# Designing an antibody against a Streptomycetaceae flavoprotein

The target is a flavoprotein from Streptomycetaceae, or possibly one domain of it. The site consists mainly of two helical stretches, with a small part of a loop.

Target sequence: MTGDQPVLYLLGTGAQPVLTIAAAVEQAQADGWRVCLGLTPTAARWLHPYLAGLEALTGAPVRSHYKLPGEEDVWPTADVVLLAPATFNTINRWALGLTDSFVVGYAAEALGRGIPTVALPCVNAALAAHPQYARSVETLRLAGARVVLPETNTAPGQDDTPDFGWALALHEARNALQHPAP

Starting antibody Fv: VH: EVQLVESGGGLVQPGRSLRLSCTASGFTFSDYLMSWVRQAPGKGLEWVAEIDTKKYDSHTEYAESVKGRFTISRDDSKSIVYLQMNSLRTEDTALYYCTRVKVELISPPTQFVNYMDVWGKGTTVTVSS VL: DIQMTQSPSSVSASVGDRVTITCRASQSIYLWLNWYQQKPGKAPKLLIYAASNLQSGVPSRFSGSGSGTDFTLTISSLQPEDFASYFCQQMFIFPYTFGGGTKVEME

Backbone model:
């Protein structure tokens, strides 16, 4: 097999479940993925003490910024992009094509390249009620993204039960690999 | 033996500056994050600042109460972490501890955790007119 | 910022007593809770990291439990050297924050 392992870009943003992303990396590797980990500046700041450990765990540099001029691209081409957790700000910026951050830039480009793209939002009920959120989700789905929303009204970010859906996110990423056309 | 030894404390007037040093020995200093924690007389502990390794561009974080006034830095060749304290205020009066931050992957569930496993004895800063 | 509320603020106990100290976070910090012991005039000393992991060299009479927002440090049978102040600390997100401390003193 010339492709080696399939490549997953795991892109984390500044919602508190991102602090458990090492579990997602480990599960993705157990599922057979080569994981490349990208973080928004906020997420990278929160995970700052762990960046060396995350690099060792994935076997690839953890990225949080666009490359500087002269820097080498150290990631292989993605087979699937998983954006999880995705904040309200990230969902809206992505839907609007605002690519001033590295993570949103990759997610936007993935849509244009036809790379299967999955997002698992982590947005509290108050923010989810903003009319732009529903429009952004619809826009992304029409563009071919798989935006996975909980069916019940169990709001993301309720701190009594930290049940962010890493298993669901990774299930959907595998599904996207096997069924790349929407 | 792992040791952290702070120095540079003293009595200063408000608005003045002071530089604390923390000399590390007994471990590979360049591999560790380092923090400063302070304790006002008769009070609890307050985290002040943290600095990452050179690999991560010596990234720094600060408590809001000191942001813009204090600067943490490191010299890996001398195994020293510094705290430059400018525009000192009376509420900065405290015993300042240097700490080593250790990172560990634990399971289950799999996650990285951190903790301050080594502390110095501290150096006293008194800000008084 | 995450507020850490520690209780009680002090406890009077005798050698051999079971002592329980609680720490509550203002939001979930998952397992990112550390416990430190501080004797008068000394630096803090790490006892427990990640809620329940005993640091090397710490006696087994110390134990920690909890996750999310509610955490407990237990000393199963208090010894004379355990009269000290105890602090919890979250290191989940910046700024790292400590509880107000619990002073364990001789009855």
């Amino acid at each position: 097999m010339t492709g080696d392992q399939p490549v997953l870009y795991l892109l984390g943003t500044g919602a508190q479940p991102v602090l458990t992303i090492a579990a997602a990396v480990e599960q993705a590797q157990a599922d057979g993925w080569r994981v490349c980990l990208g973080l928004t500046p906020t997420a990278a700041r929160w995970l700052h003490p762990y960046l060396a450990g995350l690099e060792a765990l994935t076997g690839a540099p953890v990225r949080s910024h666009y490359k500087l001029p002269g820097e080498e691209d150290v990631w292989p081409t993605a087979d699937v992009v998983l954006l999880a957790p995705a904040t309200f700000n990230t969902i809206n910026r992505w839907a609007l094509g605002l690519t001033d951050s590295f993570v949103v830039g990759y997610a936007a480009e993935a849509l244009g390249r036809g790379i299967p793209t999955v997002a698992l939002p982590c947005v509290n009920a108050a923010l989810a009620a903003h009319p732009q959120y529903a429009r952004s989700v619809e826009t992304l789905r029409l563009a071919g993204a798989r935006v996975v929303l909980p069916e019940t009204n169990t709001a993301p970010g309720q701190d009594d039960t930290p049940d962010f859906g890493w298993a669901l996110a990774l299930h959907e990423a595998r599904n996207a690999l096997q069924h790349p056309a929407p | 033996e792992v040791q952290l030894v702070e120095s540079g404390g003293g009595l200063v007037q408000p608005g003045r500056s002071l530089r604390l040093s923390c000399t590390a020995s007994g471990f590979t200093f360049s591999d560790y994050l380092m923090s400063w924690v302070r304790q006002a007389p008769g009070k609890g502990l307050e985290w002040v600042a943290e600095i990452d390794t050179k690999k991560y561009d010596s990234h720094t974080e600060y408590a809001e109460s000191v942001k813009g006034r204090f600067t943490i830095s490191r010299d890996d060749s001398k195994s020293i972490v510094y705290l430059q304290m400018n525009s000192l205020r009376t509420e900065d009066t405290a015993l300042y501890y240097c700490t080593r931050v250790k990172v560990e992957l634990i399971s289950p569930p799999t996650q990285f955790v951190n903790y301050m496993d080594v502390w110095g004895k501290g150096t006293t800063v008194t800000v008084s007119s | 910022d995450i507020q850490m509320t520690q209780s009680p603020s002090s406890v009077s106990a005798s050698v051999g007593d079971r002592v329980t100290i609680t720490c509550r976070a203002s939001q979930s910090i998952y397992l990112w809770l550390n416990w430190y012991q501080q004797k008068p005039g000394k630096a803090p000393k790490l006892l427990i990291y990640a809620a329940s992991n005993l640091q090397s060299g710490v006696p087994s009479r110390f134990s920690g439990s909890g996750s999310g927002t509610d955490f407990t440090l237990t000393i199963s049978s208090l010894q004379p050297e355990d009269f000290a102040s105890y602090f919890c600390q979250q290191m989940f997100i910046f700024p790292y924050t400590f509880g107000g401390g619990t002073k364990v003193e001789m009855e």

Structures and outcomes here are computed rather than measured, with each edit's effect inferred from the predicted interface. H: and L: mark the antibody's heavy and light chains, and residues without a prefix belong to the target. Numbering is sequential along each chain. Each mutant is compared with the parent sequence, the best design so far, and only improvements carry forward.

## Mutant 1

Problem: L:I93 lies in CDR-L3, with no reliably modelled contacts. Does L:I93N damage binding to the target?

Solution: It does; predicted binding suffers. The edit makes a hydrophobic position polar, but neither version docks convincingly, so the cause is unclear.

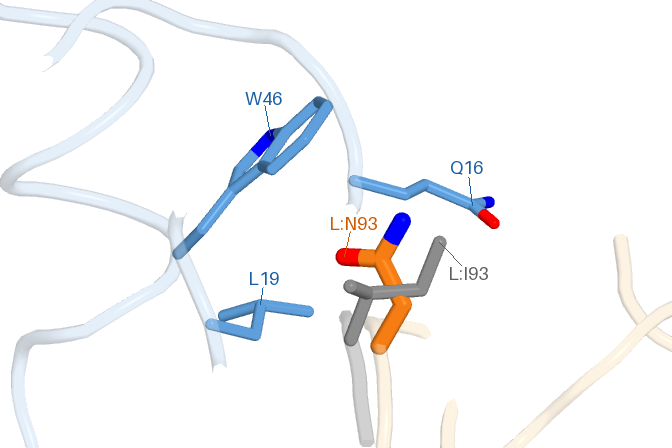
L:I93N near Q16, L19 and W46, with the old side chain gray, the new one orange and target residues blue. Only one of the repeated predictions is pictured each time, with dashes for its possible hydrogen bonds; the description keeps to bonds found in a majority of the models.

## Mutant 2

Problem: H:D52 and H:Y56 sit in CDR-H2, their partners uncertain. What is the call on H:D52Y+H:Y56F: keep, cut or indifferent?

Solution: Cut; modelled binding worsens. One edit swaps a charge for a bulky ring and the other removes a hydroxyl. With docking still uncertain, neither can be singled out.

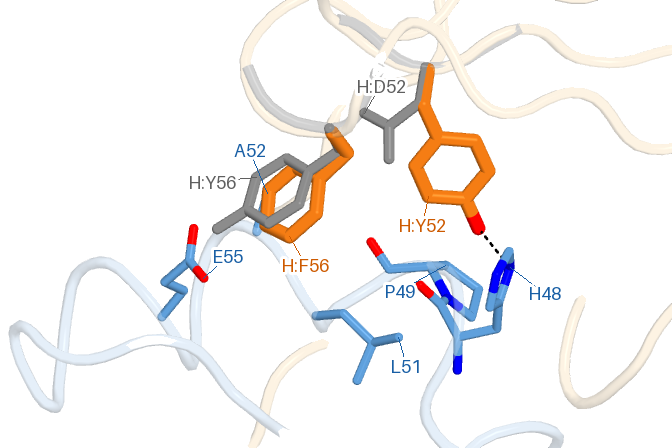
H:D52Y+H:Y56F near H48, P49, A52 and E55, with the old binder laid onto the new pose.

## Mutant 3

Problem: H:H59, also in CDR-H2, has no dependable placement against the target. Does H:H59S gain or lose affinity compared with the parent sequence?

Solution: It loses predicted affinity. Serine offers less surface than histidine, but no trustworthy complex shows whether that matters.

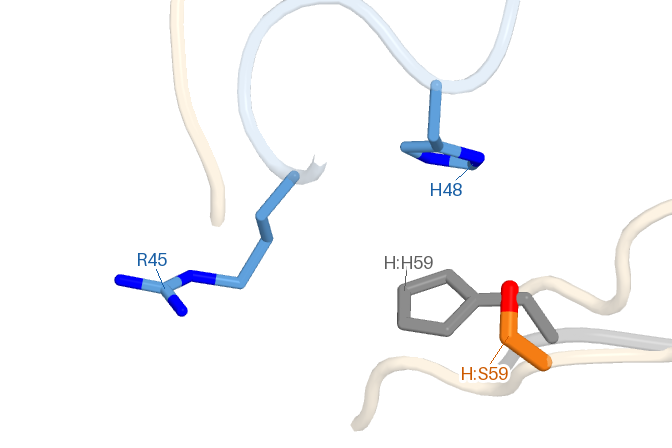
H:H59S beside R45 and H48.

## Mutant 4

Problem: The contacts of H:D52 and of L:F94 in CDR-L3 are unresolved. Does H:D52N+L:F94Y harm binding?

Solution: It doesn't; predicted binding improves greatly, and this becomes the parent sequence. The antibody now takes a definite position, with H:N52 hydrogen-bonding to the backbone and side chain of H48, while L:Y94 grazes R45 and P49. Unlike aspartate, asparagine can donate hydrogen bonds, which may explain the gain, though the two edits are not separated.

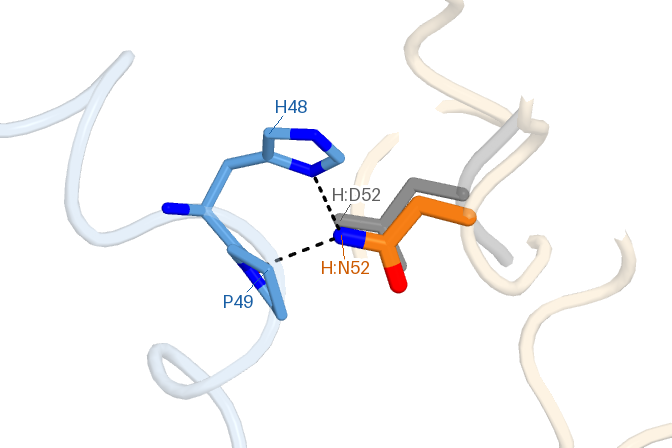
H:D52N beside H48 and P49.

## Mutant 5

Problem: L:S28 in CDR-L1 just reaches Q16. Is L:S28R one to keep, one to cut, or indifferent?

Solution: Cut; computed binding worsens. The arginine forms a salt bridge with D160, so the contacts do not explain the loss. Possibly pairing with a loop fails to repay the cost of ordering and desolvating a long, charged side chain.

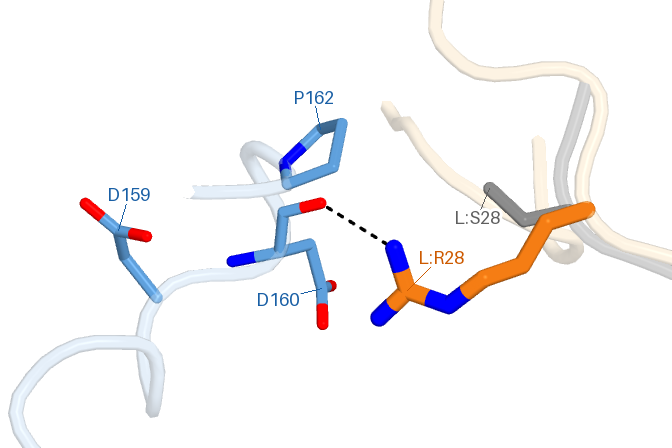
L:S28R near D159, D160 and P162.

## Mutant 6

Problem: H:T110 in CDR-H3 rests against A22, A23 and E26 and hydrogen-bonds to E26. Does H:T110V raise or lower affinity?

Solution: Neither; predicted affinity is conserved, and threonine stays. Valine keeps the packing without the hydrogen bond, suggesting that the branched shape matters more than the hydroxyl.

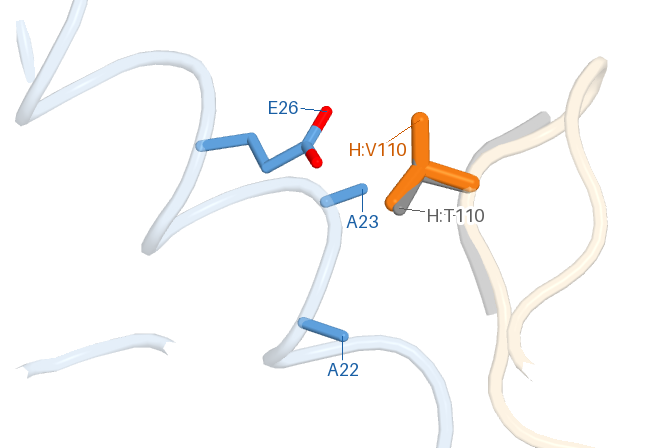
H:T110V beside A22, A23 and E26.

## Mutant 7

Problem: H:L33 in CDR-H1 packs against P49, which L:Y96 in CDR-L3 only brushes. Does H:L33V+L:Y96P damage binding?

Solution: It does; modelled binding suffers. Neither new residue holds a target contact, and H:T110 loses its packing against A23. New contacts from L:Q27 to Q16, L:W32 to T20 and L:I93 to L19 do not compensate. Reduced coverage of P49 or proline's backbone constraint could be responsible.

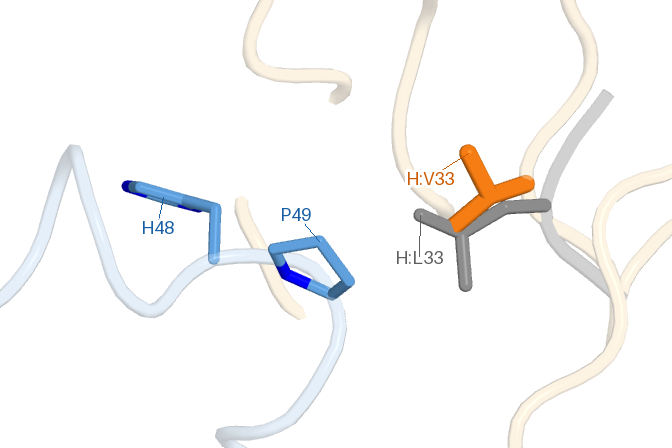
H:L33V near H48 and P49.

## Mutant 8

Problem: In CDR-H2, H:E50 skims P49 and H:H59 leans on H48. Keep, cut or indifferent for H:E50Y+H:H59M?

Solution: Indifferent; predicted binding is flat. Both new residues pack against H48, and the methionine also reaches R45, while H:T110 loses its packing on A23. These changes may offset one another.

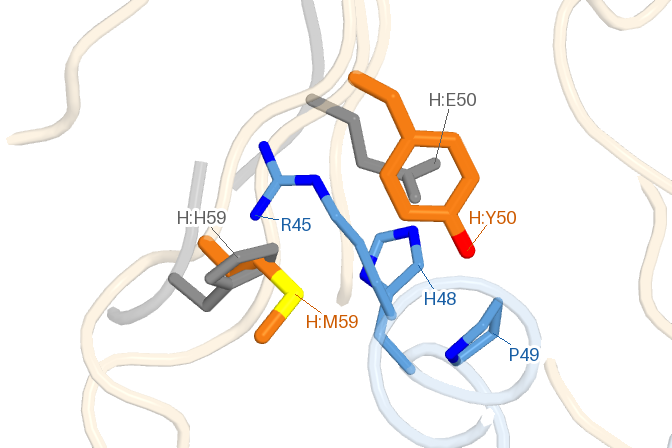
H:E50Y+H:H59M beside R45, H48 and P49.

## Mutant 9

Problem: L:F92 in CDR-L3 lies against Q16 and L19. Does L:F92A gain or lose affinity?

Solution: It gains predicted affinity and becomes the parent sequence. Alanine makes only glancing contact with L19 and W46. Elsewhere, L:S28 gains a backbone hydrogen bond to Q16, L:W32 packs against Y50, and H:T110 trades packing on A23 for a hydrogen bond between their backbones. Removing the ring probably lets the surrounding loops settle more favorably.

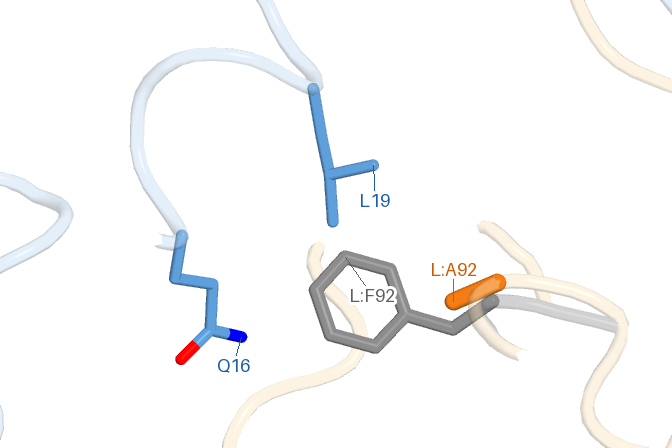
L:F92A beside Q16 and L19.

## Mutant 10

Problem: L:Y94 now hydrogen-bonds to H48. Does L:Y94N weaken binding?

Solution: It doesn't; computed binding is stable, and tyrosine stays. Asparagine scarcely reaches R45 and H48. H:E50 picks up packing and a hydrogen bond with H48, while H:N52 loses its packing there. The tyrosine seems dispensable, perhaps because H48 finds another partner.

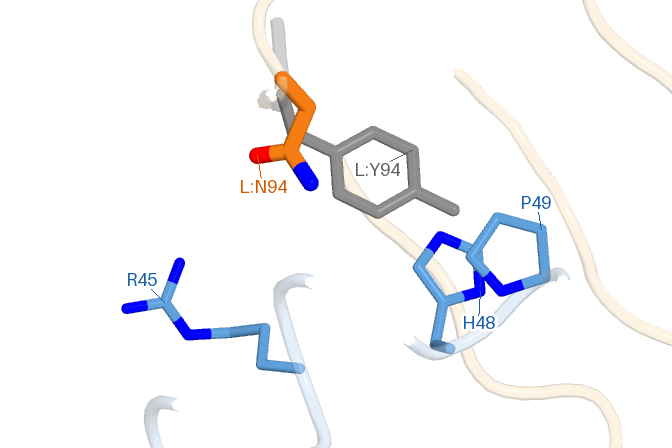
L:Y94N near R45, H48 and P49.

## Mutant 11

Problem: In CDR-H3, H:F112 nestles among A22, Y50, G53 and L54, while H:N114 packs against Y50 and hydrogen-bonds to it. What is the call on H:F112M+H:N114Y?

Solution: Cut; predicted binding worsens sharply. The antibody no longer has a reliable placement. Flexible methionine may fill the space between the helices less well than a flat ring, and tyrosine may crowd Y50, but either edit could dominate.

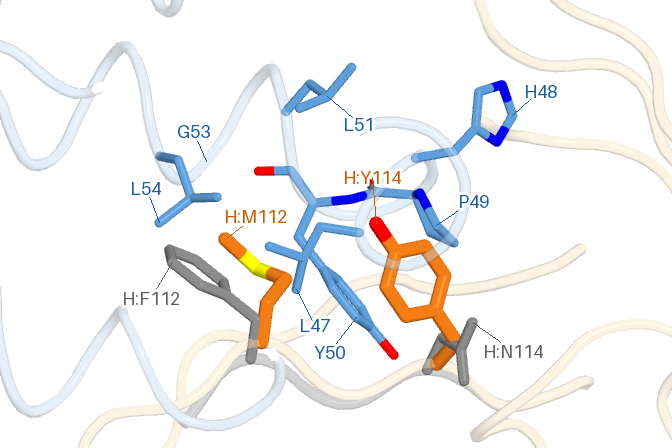
H:F112M+H:N114Y laid onto the earlier design's pose, near Y50, G53 and L54.

## Mutant 12

Problem: H:E50 lightly touches H48 and P49, and L:M91 in CDR-L3 grazes Y50. Does affinity rise or fall with H:E50F+L:M91Q?

Solution: Predicted affinity rises, and both edits enter the parent sequence. H:F50 packs against P49, while L:Q91 remains at the edge of Y50. H:T110 gains packing on A22, and L:Y94 hydrogen-bonds to the R45 backbone. An aromatic face plausibly suits proline's nonpolar ring better than a carboxylate does, although the glutamine may also contribute.

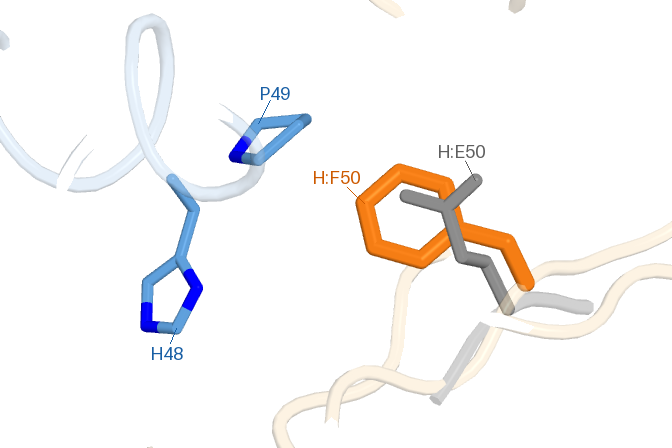
H:E50F beside H48 and P49.

## Mutant 13

Problem: H:L33 still sits against P49. Does H:L33V alone damage binding?

Solution: It doesn't; modelled binding holds steady, and leucine stays. The shorter valine loses the contact, which appears expendable. This points toward L:Y96P as the trouble in mutant 7, though H:F50 now covers P49 and may cushion the loss.

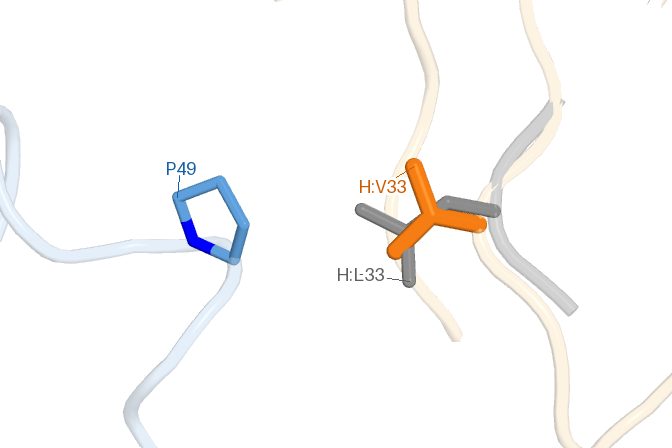
H:L33V near P49.

## Mutant 14

Problem: H:V103 and H:N114 in CDR-H3 both press against Y50, and the asparagine also hydrogen-bonds to it. Is H:V103I+H:N114V a keep, a cut or indifferent?

Solution: Cut; computed binding is far worse. Both replacements still pack against Y50, and H:I103 and L:Y94 add contact with P49. However, the hydrogen bonds from H:N114 to Y50 and from L:Y94 to the R45 backbone disappear. Mutant 11 also removes H:N114 and fares badly, suggesting that its small polar amide matters, though neither mutant isolates it.

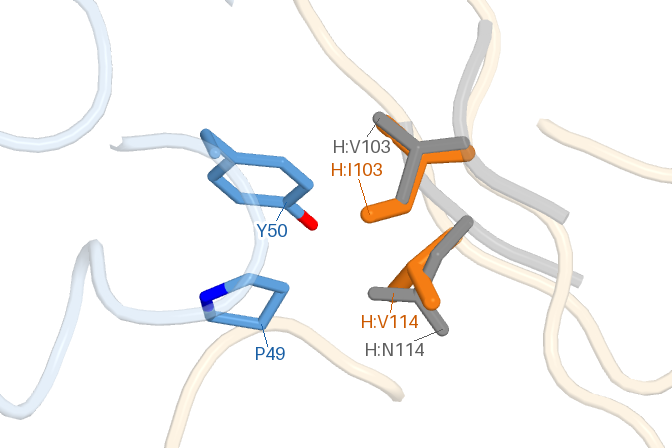
H:V103I+H:N114V beside P49 and Y50.

## Mutant 15

Problem: L:S28 makes a backbone hydrogen bond to Q16, and L:Q91 brushes Y50. Does L:S28R+L:Q91R gain or lose affinity?

Solution: Neither; predicted affinity is conserved. Both contacts persist, and a backbone bond need not depend on the side chain. The penalty seen for L:S28R in mutant 5 is absent, perhaps because of the changed parent sequence or the accompanying edit.

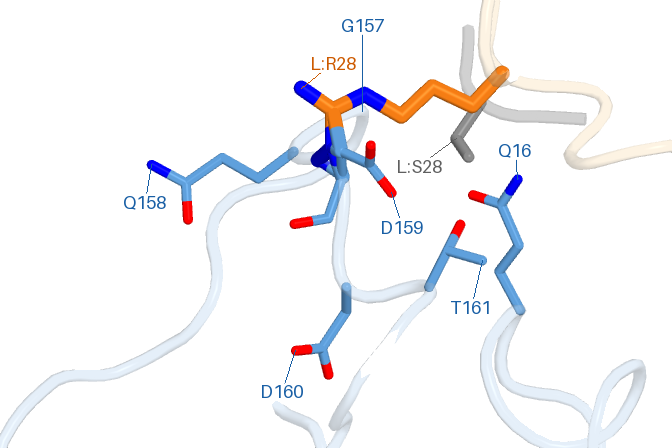
L:S28R near Q16 and the target stretch from G157 to T161.

## Mutant 16

Problem: L:W32 in CDR-L1 packs against L19 and hydrogen-bonds to Y50. Does L:W32S hurt binding?

Solution: It doesn't; binding is expected to be stable. Serine makes no lasting contact, and L:Y94 loses its bond to the R45 backbone. Meanwhile, L:Y30 packs against L19 and L:I93 against W46, so neighboring side chains may compensate for the missing ring.

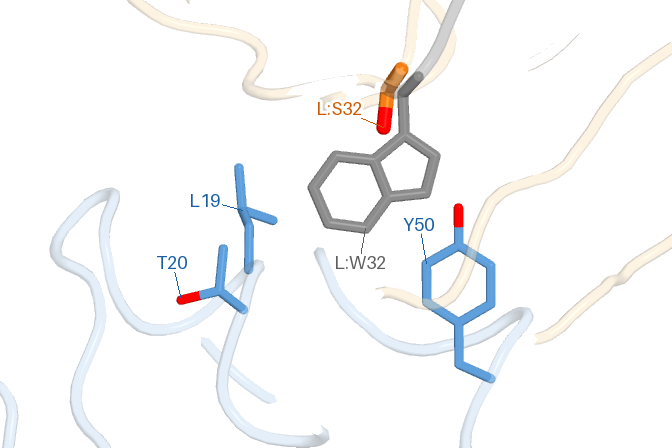
L:W32S near L19, T20 and Y50.

## Mutant 17

Problem: H:T110 packs against A22, A23 and E26, hydrogen-bonding to E26 and the A23 backbone, while L:W32 engages L19 and Y50. Keep, cut or indifferent for H:T110V+L:W32Y?

Solution: Indifferent; predicted binding is flat. Valine keeps the backbone bond and the packing on A22 and E26. L:Y32 packs against L19 and Y50 and hydrogen-bonds to the L19 backbone, and L:Y30 also meets L19. Both replacements seem similar enough to fill the old roles.

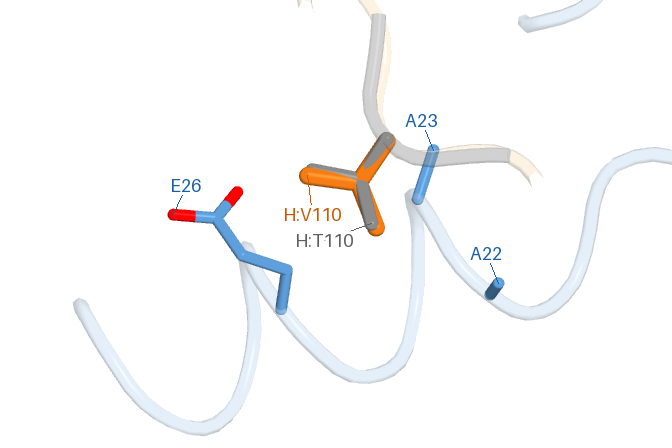
H:T110V beside A22, A23 and E26.

## What does this target want from a binder?

The best design is mutant 12, which carries H:E50F+H:D52N+L:M91Q+L:F92A+L:F94Y. It has a confidently modelled interface and is predicted to bind far better than the start.

Final sequence: VH: EVQLVESGGGLVQPGRSLRLSCTASGFTFSDYLMSWVRQAPGKGLEWVAFINTKKYDSHTEYAESVKGRFTISRDDSKSIVYLQMNSLRTEDTALYYCTRVKVELISPPTQFVNYMDVWGKGTTVTVSS VL: DIQMTQSPSSVSASVGDRVTITCRASQSIYLWLNWYQQKPGKAPKLLIYAASNLQSGVPSRFSGSGSGTDFTLTISSLQPEDFASYFCQQQAIYPYTFGGGTKVEME

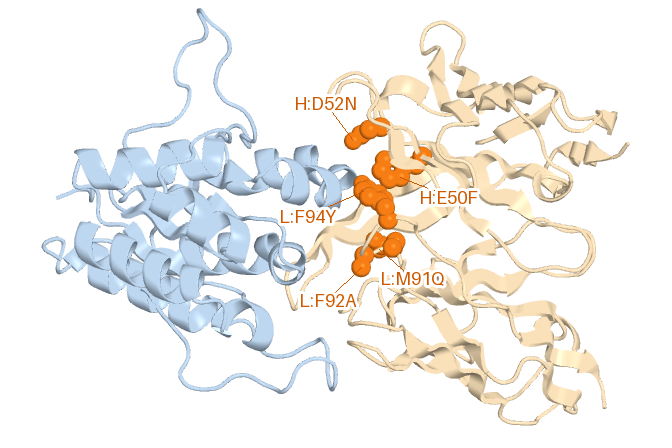
The whole final complex, with the target pale blue, the binder pale orange and side chains that differ from the start as orange spheres.

The predictions favor a heavy chain that grips H48, P49 and Y50: a neutral amide at H:N52 for H48, an aromatic ring at H:F50 for P49, and a small hydrogen-bonding side chain at H:N114 for Y50. The ring of H:F112 spans the two helical stretches. Each of these preferences rests on paired edits. Around this core, H:Y56 packs and hydrogen-bonds along the helix, and salt bridges join H:K55 to E55 and H:E61 to R45, though no mutant tests those bridges.

In the light chain, the predictions favor a small side chain at L:A92. They tolerate the replacements tried at L:W32, asparagine in place of L:Y94, and valine in place of H:T110 or, in the best design, H:L33.

They argue against restoring bulk at L:A92, replacing H:F112 and H:N114 together, trading the hydrogen bond of H:N114 for more packing, and probably placing proline at L:Y96. An added salt bridge or extra packing does not by itself ensure better predicted binding.